Designing an antibody Fv against a DUF6624 domain protein

The starting design is an antibody Fv set against a largely helical surface of a DUF6624 domain-containing protein from Streptomycetaceae. All structures and effects on binding here come from computation, not experiment.

Target: MADHVDEGLRTELLARMDRDQQAREALGPAATDEEWARVNAVDADNTPWIMTVIAARGWPGRSLVGDDGATAAWLLVQHAPLEAQLTALPLLASAVAVGDAAFRDFAWLLDRIRMRQQLPQVFGSQFTRDRPSDPWQVYPMEKPEAAVDALRAAIGVDRVDTTRGILNPGT

Starting design: VH: EVQLVESGGGLVQPGGSLRLSCAASGFTVYGYWIHWVRQAPGKGLEWVASIKPSEGATYYADSVKGRFTISADTSKNTAYLQMNSLRAEDTAVYYCARDVFVGFMDFILYWGQGTLVTVSS VL: DIQMTQSPSSLSASVGDRVTITCRASQSIFGYLAWYQQKPGKAPKLLIYSASKLLSGVPSRFSGSRSGTDFTLTISSLQPEDFATYYCQQFFSRKSTFGQGTKVEIK

Folding the sequences together gives this model.
Amino acid sequence: MADHVDEGLRTELLARMDRDQQAREALGPAATDEEWARVNAVDADNTPWIMTVIAARGWPGRSLVGDDGATAAWLLVQHAPLEAQLTALPLLASAVAVGDAAFRDFAWLLDRIRMRQQLPQVFGSQFTRDRPSDPWQVYPMEKPEAAVDALRAAIGVDRVDTTRGILNPGT
Amino acid sequence: EVQLVESGGGLVQPGGSLRLSCAASGFTVYGYWIHWVRQAPGKGLEWVASIKPSEGATYYADSVKGRFTISADTSKNTAYLQMNSLRAEDTAVYYCARDVFVGFMDFILYWGQGTLVTVSS
Amino acid sequence: DIQMTQSPSSLSASVGDRVTITCRASQSIFGYLAWYQQKPGKAPKLLIYSASKLLSGVPSRFSGSRSGTDFTLTISSLQPEDFATYYCQQFFSRKSTFGQGTKVEIK
């Protein structure tokens, strides 16, 4: 019983991830106020829901909701306000420690939190640009790129330069 | 430079066994998803098996489950596909491949050259 | 398991033609789809990841799009080097699956 996937929770997570992604995919190159309002409304609905799930069930890891449900849970938190992210981070870390969540998901959430706190990131997961025409640049990192690349290799993520190349086609 | 080099293909009789090797360079196999993908002559691509050594995770296509075993030796930076109880329908070029992670997604970017396995009496 | 239904299985086209290839997933895979090109005797090459994002070095005549579980690869003006077989792949599930392929032949 405890080892069985909660299919109801998994299905709801996947449905909410789908709504999240579709709203973001609908943003045009010059996104309108209405398009952004739809994204904001989706996030405002998802955040209290996922935080209620986390409060009741702990981090929804692979054992509870399957691999795809766990990805969805992480994505909803990745798009949540900073306060919710800070609440969730240690629970995600605990799930990773026992193999119930991906370390890569923790790395991305940690870096998102640090960027929102105006601190250098640890894993080089966040990229920014000043103008739509500028190449994507890695957000400042705490350690030199070679040291960050070693951390990324340990969690199965390519070097920063490889990611930069993929994000900036034609360069 | 990321490179994957397959070896160990050849002619084998039905019911026989063969071990394929995927020697990796430019990265450490320990932290990455490594895949075997095969292509029978004149046919499409078929995913066979995947491993992520750091997580102890393996996955198999139903067509090979129970007969094939994917493994890795991190000290040799090499992944393996042990193929047992081979059948004529296992005849294919076997590719080794590796994921890259970008934009919250894993997808195969790096492919080896392939090694031919022929199962024929 | 997630089934990827690719169509057509083959097509004949002339240089300069617009070519459209489709894949349909048997369940939602969100944007977790890649497109590959393969020439005879060669390993596949990645063209598009995340349903619509062009890999560095791939010509801009290639594009991808998604509508629900339907995915489309488009070549806006076919060139001689584009005669090849094209595959979609879902990578949302660890048990990944490919479409059966589309052979694009010279008319």
């Amino acid at each position: 019983m405890a080892d069985h996937v909660d299919e109801g929770l998994r299905t709801e997570l996947l449905a909410r991830m789908d709504r999240d992604q579709q709203a973001r995919e609908a943003l045009g190159p010059a996104a309108t106020d209405e398009e952004w309002a739809r994204v904001n409304a989706v996030d405002a609905d998802n955040t209290p829901w996922i935080m209620t799930v986390i409060a009741a069930r702990g981090w929804p890891g692979r054992s509870l909701v399957g691999d795809d449900g766990a990805t969805a849970a992480w994505l909803l938190v990745q798009h949540a306000p900073l306060e919710a992210q800070l609440t969730a981070l240690p629970l995600l870390a605990s799930a990773v420690a026992v193999g119930d969540a991906a370390f890569r998901d923790f790395a991305w959430l940690l870096d998102r939190i640090r960027m929102r706190q105006q601190l250098p990131q640890v894993f080089g997961s966040q990229f920014t640009r000043d103008r739509p025409s500028d190449p994507w640049q890695v957000y400042p990192m705490e350690k030199p790129e070679a040291a960050v690349d070693a951390l990324r290799a340990a969690i199965g993520v390519d070097r920063v330069d490889t990611t930069r190349g993929i994000l900036n086609p034609g360069t | 430079e990321v490179q994957l080099v397959e070896s160990g293909g050849g002619l084998v009789q039905p019911g026989g066994s063969l071990r394929l090797s995927c020697a990796a360079s430019g990265f450490t196999v320990y932290g990455y998803w490594i895949h075997w993908v095969r292509q029978a002559p004149g046919k499409g691509l078929e995913w066979v098996a995947s491993i992520k050594p750091s997580e102890g995770a393996t996955y198999y296509a139903d067509s090979v489950k129970g007969r094939f075993t994917i493994s890795a030796d991190t000290s040799k930076n090499t992944a393996y596909l042990q193929m047992n109880s081979l059948r004529a329908e296992d005849t294919a070029v076997y590719y080794c491949a590796r994921d890259v992670f970008v934009g919250f997604m894993d997808f195969i970017l790096y492919w080896g050259q392939g090694t031919l396995v022929t199962v024929s009496s | 398991d997630i089934q990827m239904t690719q169509s057509p299985s083959s097509l004949s086209a002339s240089v300069g033609d617009r070519v459209t290839i489709t894949c349909r997933a048997s369940q939602s895979i969100f944007g977790y789809l890649a497109w590959y090109q393969q020439k005879p005797g060669k390993a596949p090459k990645l063209l598009i990841y995340s349903a619509s994002k062009l890999l560095s070095g791939v010509p801009s005549r290639f594009s991808g799009s998604r509508s629900g579980t339907d995915f489309t690869l488009t070549i806006s003006s076919l060139q001689p080097e584009d005669f090849a077989t094209y595959y979609c792949q879902q990578f949302f599930s660890r048990k990944s699956t490919f479409g059966q392929g589309t052979k694009v032949e010279i008319k």

Heavy and light chain residues carry the prefixes H: and L:, target residues have none, and numbering is sequential along each chain. In CDR-H3, H:F101 and H:F104 rest against W108, while H:R98 and H:D106 form salt bridges with D158 and R104. CDR-H1 meets the G156–V157 loop. The light chain covers L14, M17 and I166, and L:R66 pairs with D18 and E25. Each mutant is compared with the parent sequence, the best design so far.

What follows from G to Y at position H:31 with F to I at H:101? This is predicted to diminish binding sharply, leaving no reliable pose. H:G31 hydrogen-bonds backbone to backbone with G156, and H:F101 lies against R104 and W108. Crowding at the loop or loss of the flat ring could be responsible.

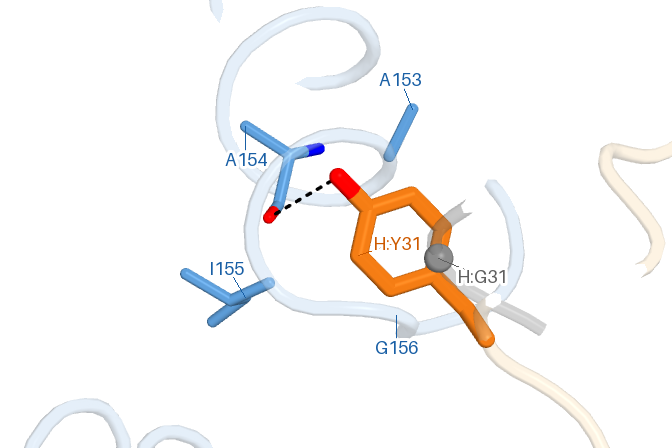
G to Y at H:31 near A153 and G156, with the old side chain gray, the new one orange and target residues blue. These views use one predicted model apiece and draw its polar contacts as dashes; only those that persist from model to model count as bonds in the text.

How about Y to N at H:32 with S to D at L:56? Predicted binding is greatly diminished, and the Fv cannot be placed with confidence. Asparagine probably cannot cover G156 and V157 as the CDR-H1 ring does, and aspartate puts a charge where CDR-L2 touches nonpolar P169.

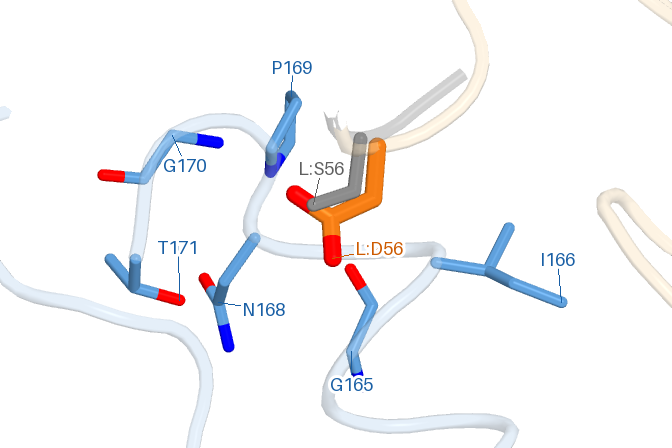
S to D at L:56 near I166 and P169, with the mutant laid onto the parent's pose.

What happens with E to K at H:55, F to Y at H:104 and L to A at H:109? The mutant is predicted to diminish binding severely and has no dependable pose. Lysine turns a salt bridge with R62 into a possible repulsion, and tyrosine brings a hydroxyl toward W74 and W108. H:L109 only grazes I166.

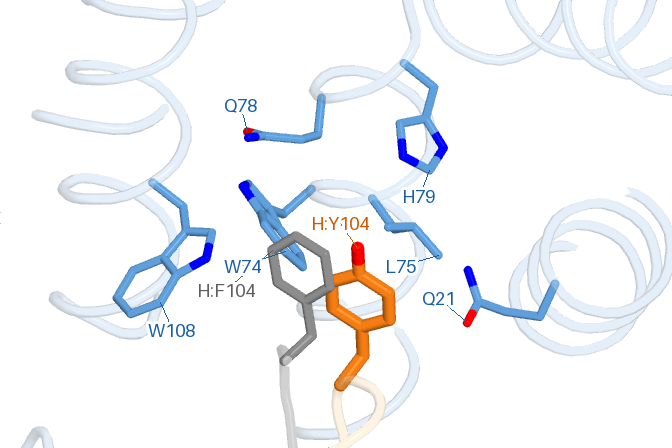
F to Y at H:104 among W74, L75 and W108.

And G to N at H:31, F to Y at H:101 and F to Y at L:30? Together they are predicted to boost binding, and this becomes the parent sequence. H:N31 trades the G156 bond for one to the A153 backbone and rests on A154, a plausible source of the gain. H:Y101 retains R104 and W108. L:Y30 keeps L14 and D18 but loses M17, and H:Y32 stops packing against V157.

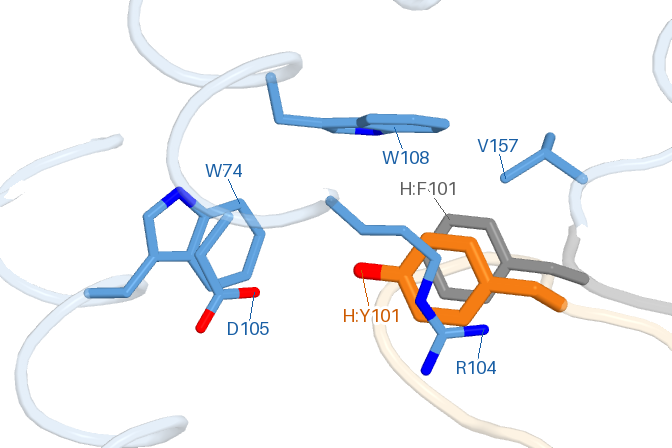
F to Y at H:101 beside R104 and W108.

What do Y to K at H:101 and F to W at L:92 do? They are predicted to diminish binding greatly, with no trustworthy pose. Lysine replaces a ring with a positive charge beside R104, and tryptophan may be too bulky where L:F92 of CDR-L3 meets L14 and D68.

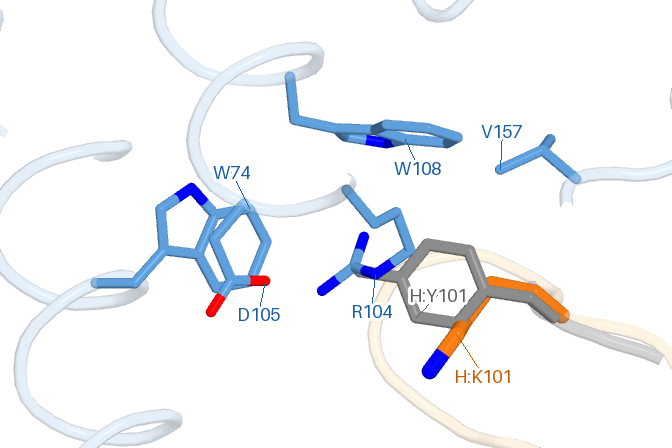
Y to K at H:101 near R104, D105 and W108.

What about E to Q at H:55, Y to L at L:32, A to P at L:51 and S to L at L:52? These are predicted to diminish binding. L:L52 still touches E25 but cannot hydrogen-bond to it as serine does, and L:L32 merely brushes M17, which tyrosine covers. Both losses may contribute. H:55 now only skims R62 with either side chain, and L:51 makes no lasting contact.

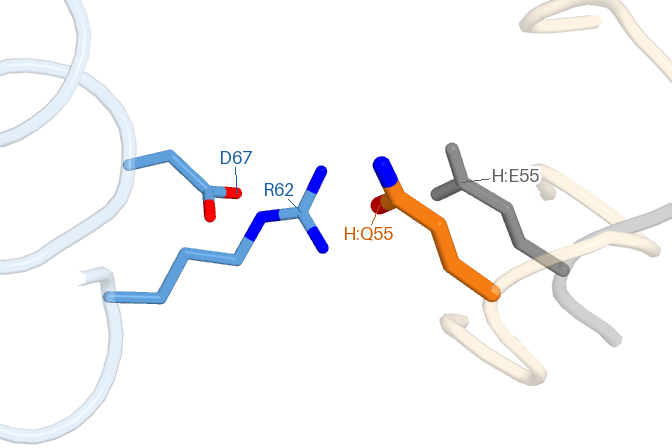
E to Q at H:55 near R62 and D67.

How does the Fv respond to Y to F at H:32, Y to D at H:101, D to R at H:106 and Y to W at L:32? Its predicted binding is diminished. H:D101 takes over the R104 salt bridge, while H:R106 finds no partner. H:F32 loses a hydrogen bond to V157 but packs against it, L:W32 adds D68, and L:R94 pairs with D67. The new contacts apparently do not offset what is lost, which includes the ring against W108.

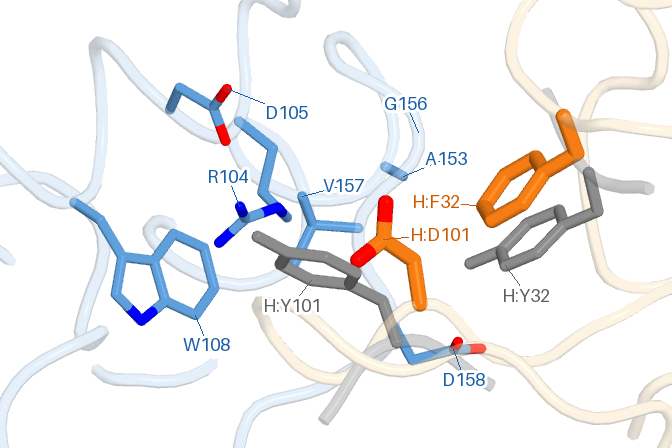
Y to D at H:101 and Y to F at H:32, with R104, W108, G156 and V157.

What comes of F to W at H:104 with L to M at L:55? The pair is predicted to boost binding and is carried forward. In the parent, H:F104 contacts M17, Q21, W74 and L75. Tryptophan keeps the last three and reaches T71, while L:M55 settles against I166, which leucine only brushes. Fuller packing at either site could explain the gain.

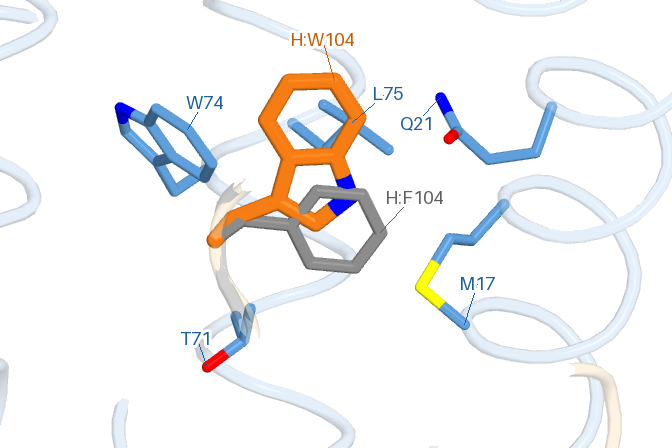
F to W at H:104 among M17, Q21, T71, W74 and L75.

What if N to E at H:31 joins Y to N at H:110 and F to W at L:92? This is predicted to diminish binding steeply, and the pose becomes uncertain. Glutamate lacks the amide donor that could bond to the A153 backbone. H:Y110 touches D158 and T162 only lightly, and tryptophan at L:92 again accompanies a lost pose.

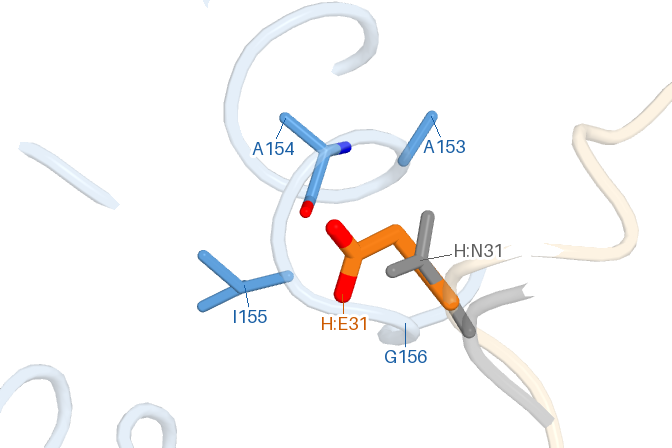
N to E at H:31 beside A153 and A154.

How do Y to E at H:101, Y to R at H:110 and R to N at L:94 fare? Predicted binding is much diminished, with no credible pose. An acid might suit R104, but like aspartate it gives up the ring against W108. The other two positions have little or no target contact to explain the result.

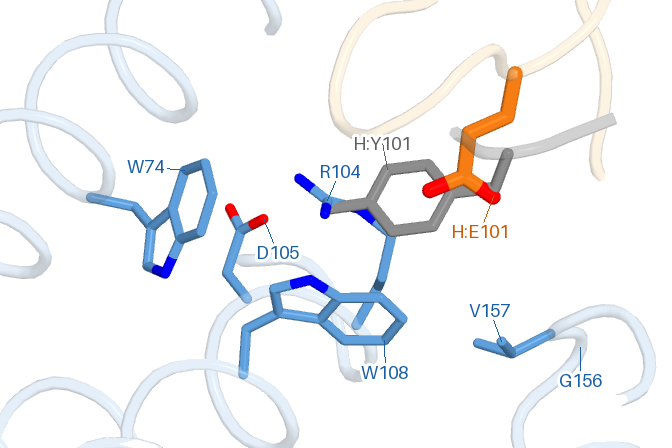
Y to E at H:101 near R104 and W108.

What results from R to N at H:98 with Y to S at H:110? They are predicted to diminish binding greatly. The D158 salt bridge disappears and the Fv shifts, losing its CDR-H1 contacts with A153 and G156 while H:K52 pairs with D67. This suggests that the arginine, perhaps helped by H:Y110, anchors that side of the interface.

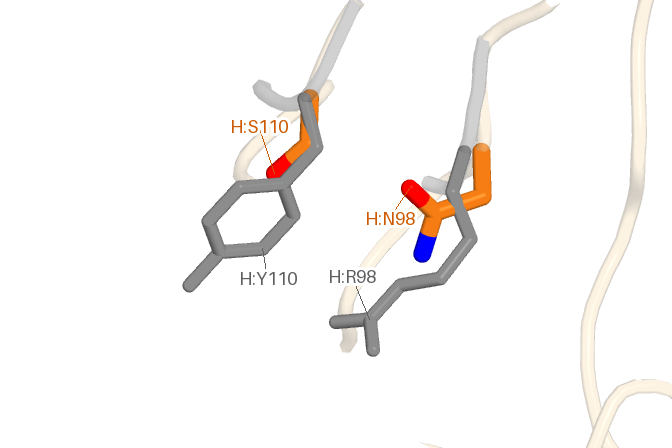
R to N at H:98 and Y to S at H:110, with the old binder laid onto the new pose and no target residue close enough to draw.

And Y to F at L:32 with Y to P at L:49? Here too predicted binding is strongly diminished. L:F32 scarcely reaches M17, and L:P49 loses I166. Proline may also distort the framework just before CDR-L2.

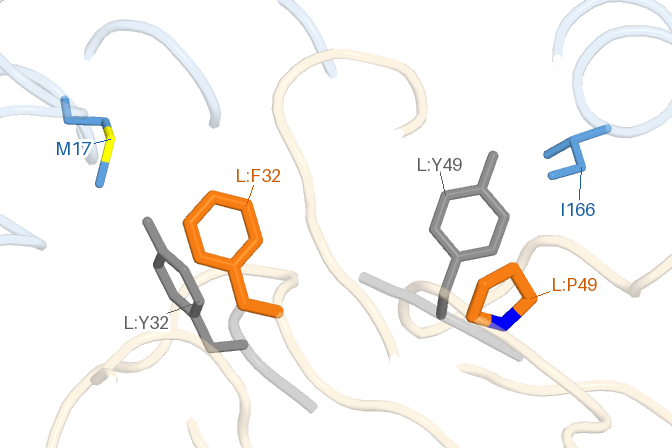
Y to F at L:32 and Y to P at L:49, with M17 and I166.

What about Y to S at H:30, Y to F at H:32, L to V at H:109 and R to K at L:94? The combination is predicted to boost binding and becomes the parent sequence. H:F32 covers V157 as well as G156, which may help, although it also appears in an earlier mutant that fares worse. H:S30 and H:V109 make no lasting contact, and L:K94 just reaches D67.

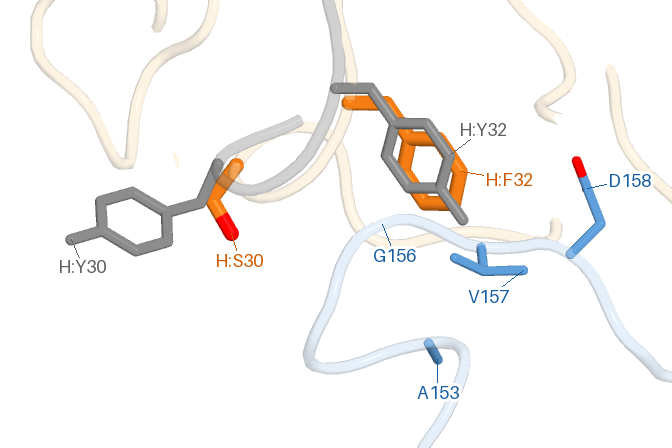
Y to F at H:32 and Y to S at H:30, near G156 and V157.

What is the effect of R to I at H:98, Y to H at L:49 and F to K at L:92? The mutant is predicted to diminish binding heavily and finds no convincing pose. Isoleucine cannot pair with D158, histidine offers I166 a smaller, more polar ring, and lysine removes the ring against L14. Any of these could matter.

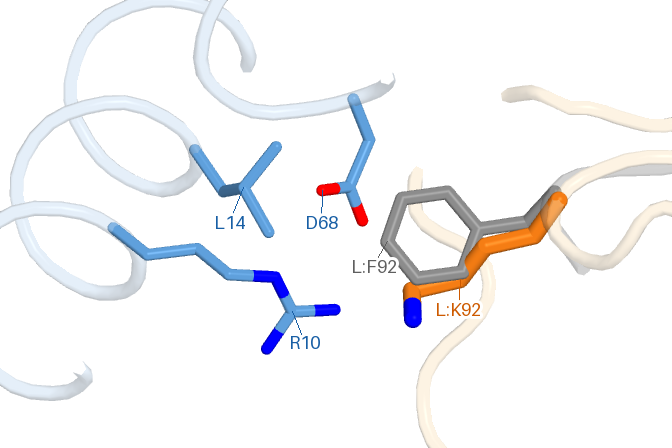
F to K at L:92 near R10, L14 and D68.

The best design is the parent sequence that carries S at H:30. It has a confidently modelled interface and is predicted to bind far better than the start.

Final design: VH: EVQLVESGGGLVQPGGSLRLSCAASGFTVSNFWIHWVRQAPGKGLEWVASIKPSEGATYYADSVKGRFTISADTSKNTAYLQMNSLRAEDTAVYYCARDVYVGWMDFIVYWGQGTLVTVSS VL: DIQMTQSPSSLSASVGDRVTITCRASQSIYGYLAWYQQKPGKAPKLLIYSASKLMSGVPSRFSGSRSGTDFTLTISSLQPEDFATYYCQQFFSKKSTFGQGTKVEIK

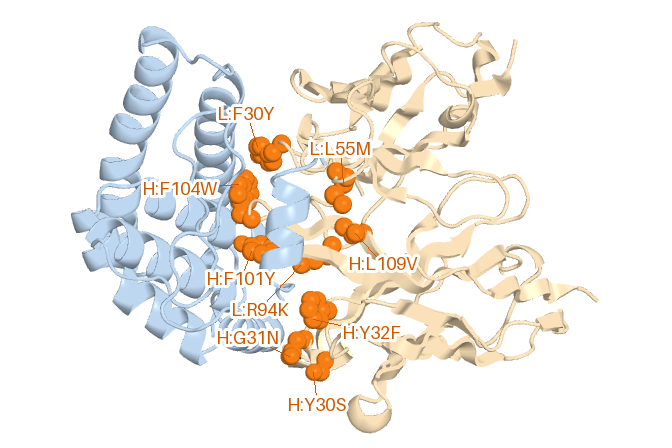
The final complex, with the target pale blue, the binder pale orange and side chains that differ from the start as orange spheres.

Every mutant combines changes, so each preference is an inference. The predictions favor aromatic rings at the center: tyrosine or phenylalanine at H:101 against R104 and W108, and tryptophan at H:104 against W74 and L75. Around them they favor asparagine at H:31 for the A153 backbone, phenylalanine at H:32 for G156 and V157, rings at L:30 and L:92 for L14, and H:V102, L:Y49 and L:M55 around I166. The salt bridges from H:R98 to D158, H:D106 to R104 and L:R66 to D18 and E25 all persist, though the last is never varied. The predictions argue against a charge at H:101, tryptophan or lysine at L:92, and giving up H:R98, H:Y110, L:Y32 or L:Y49.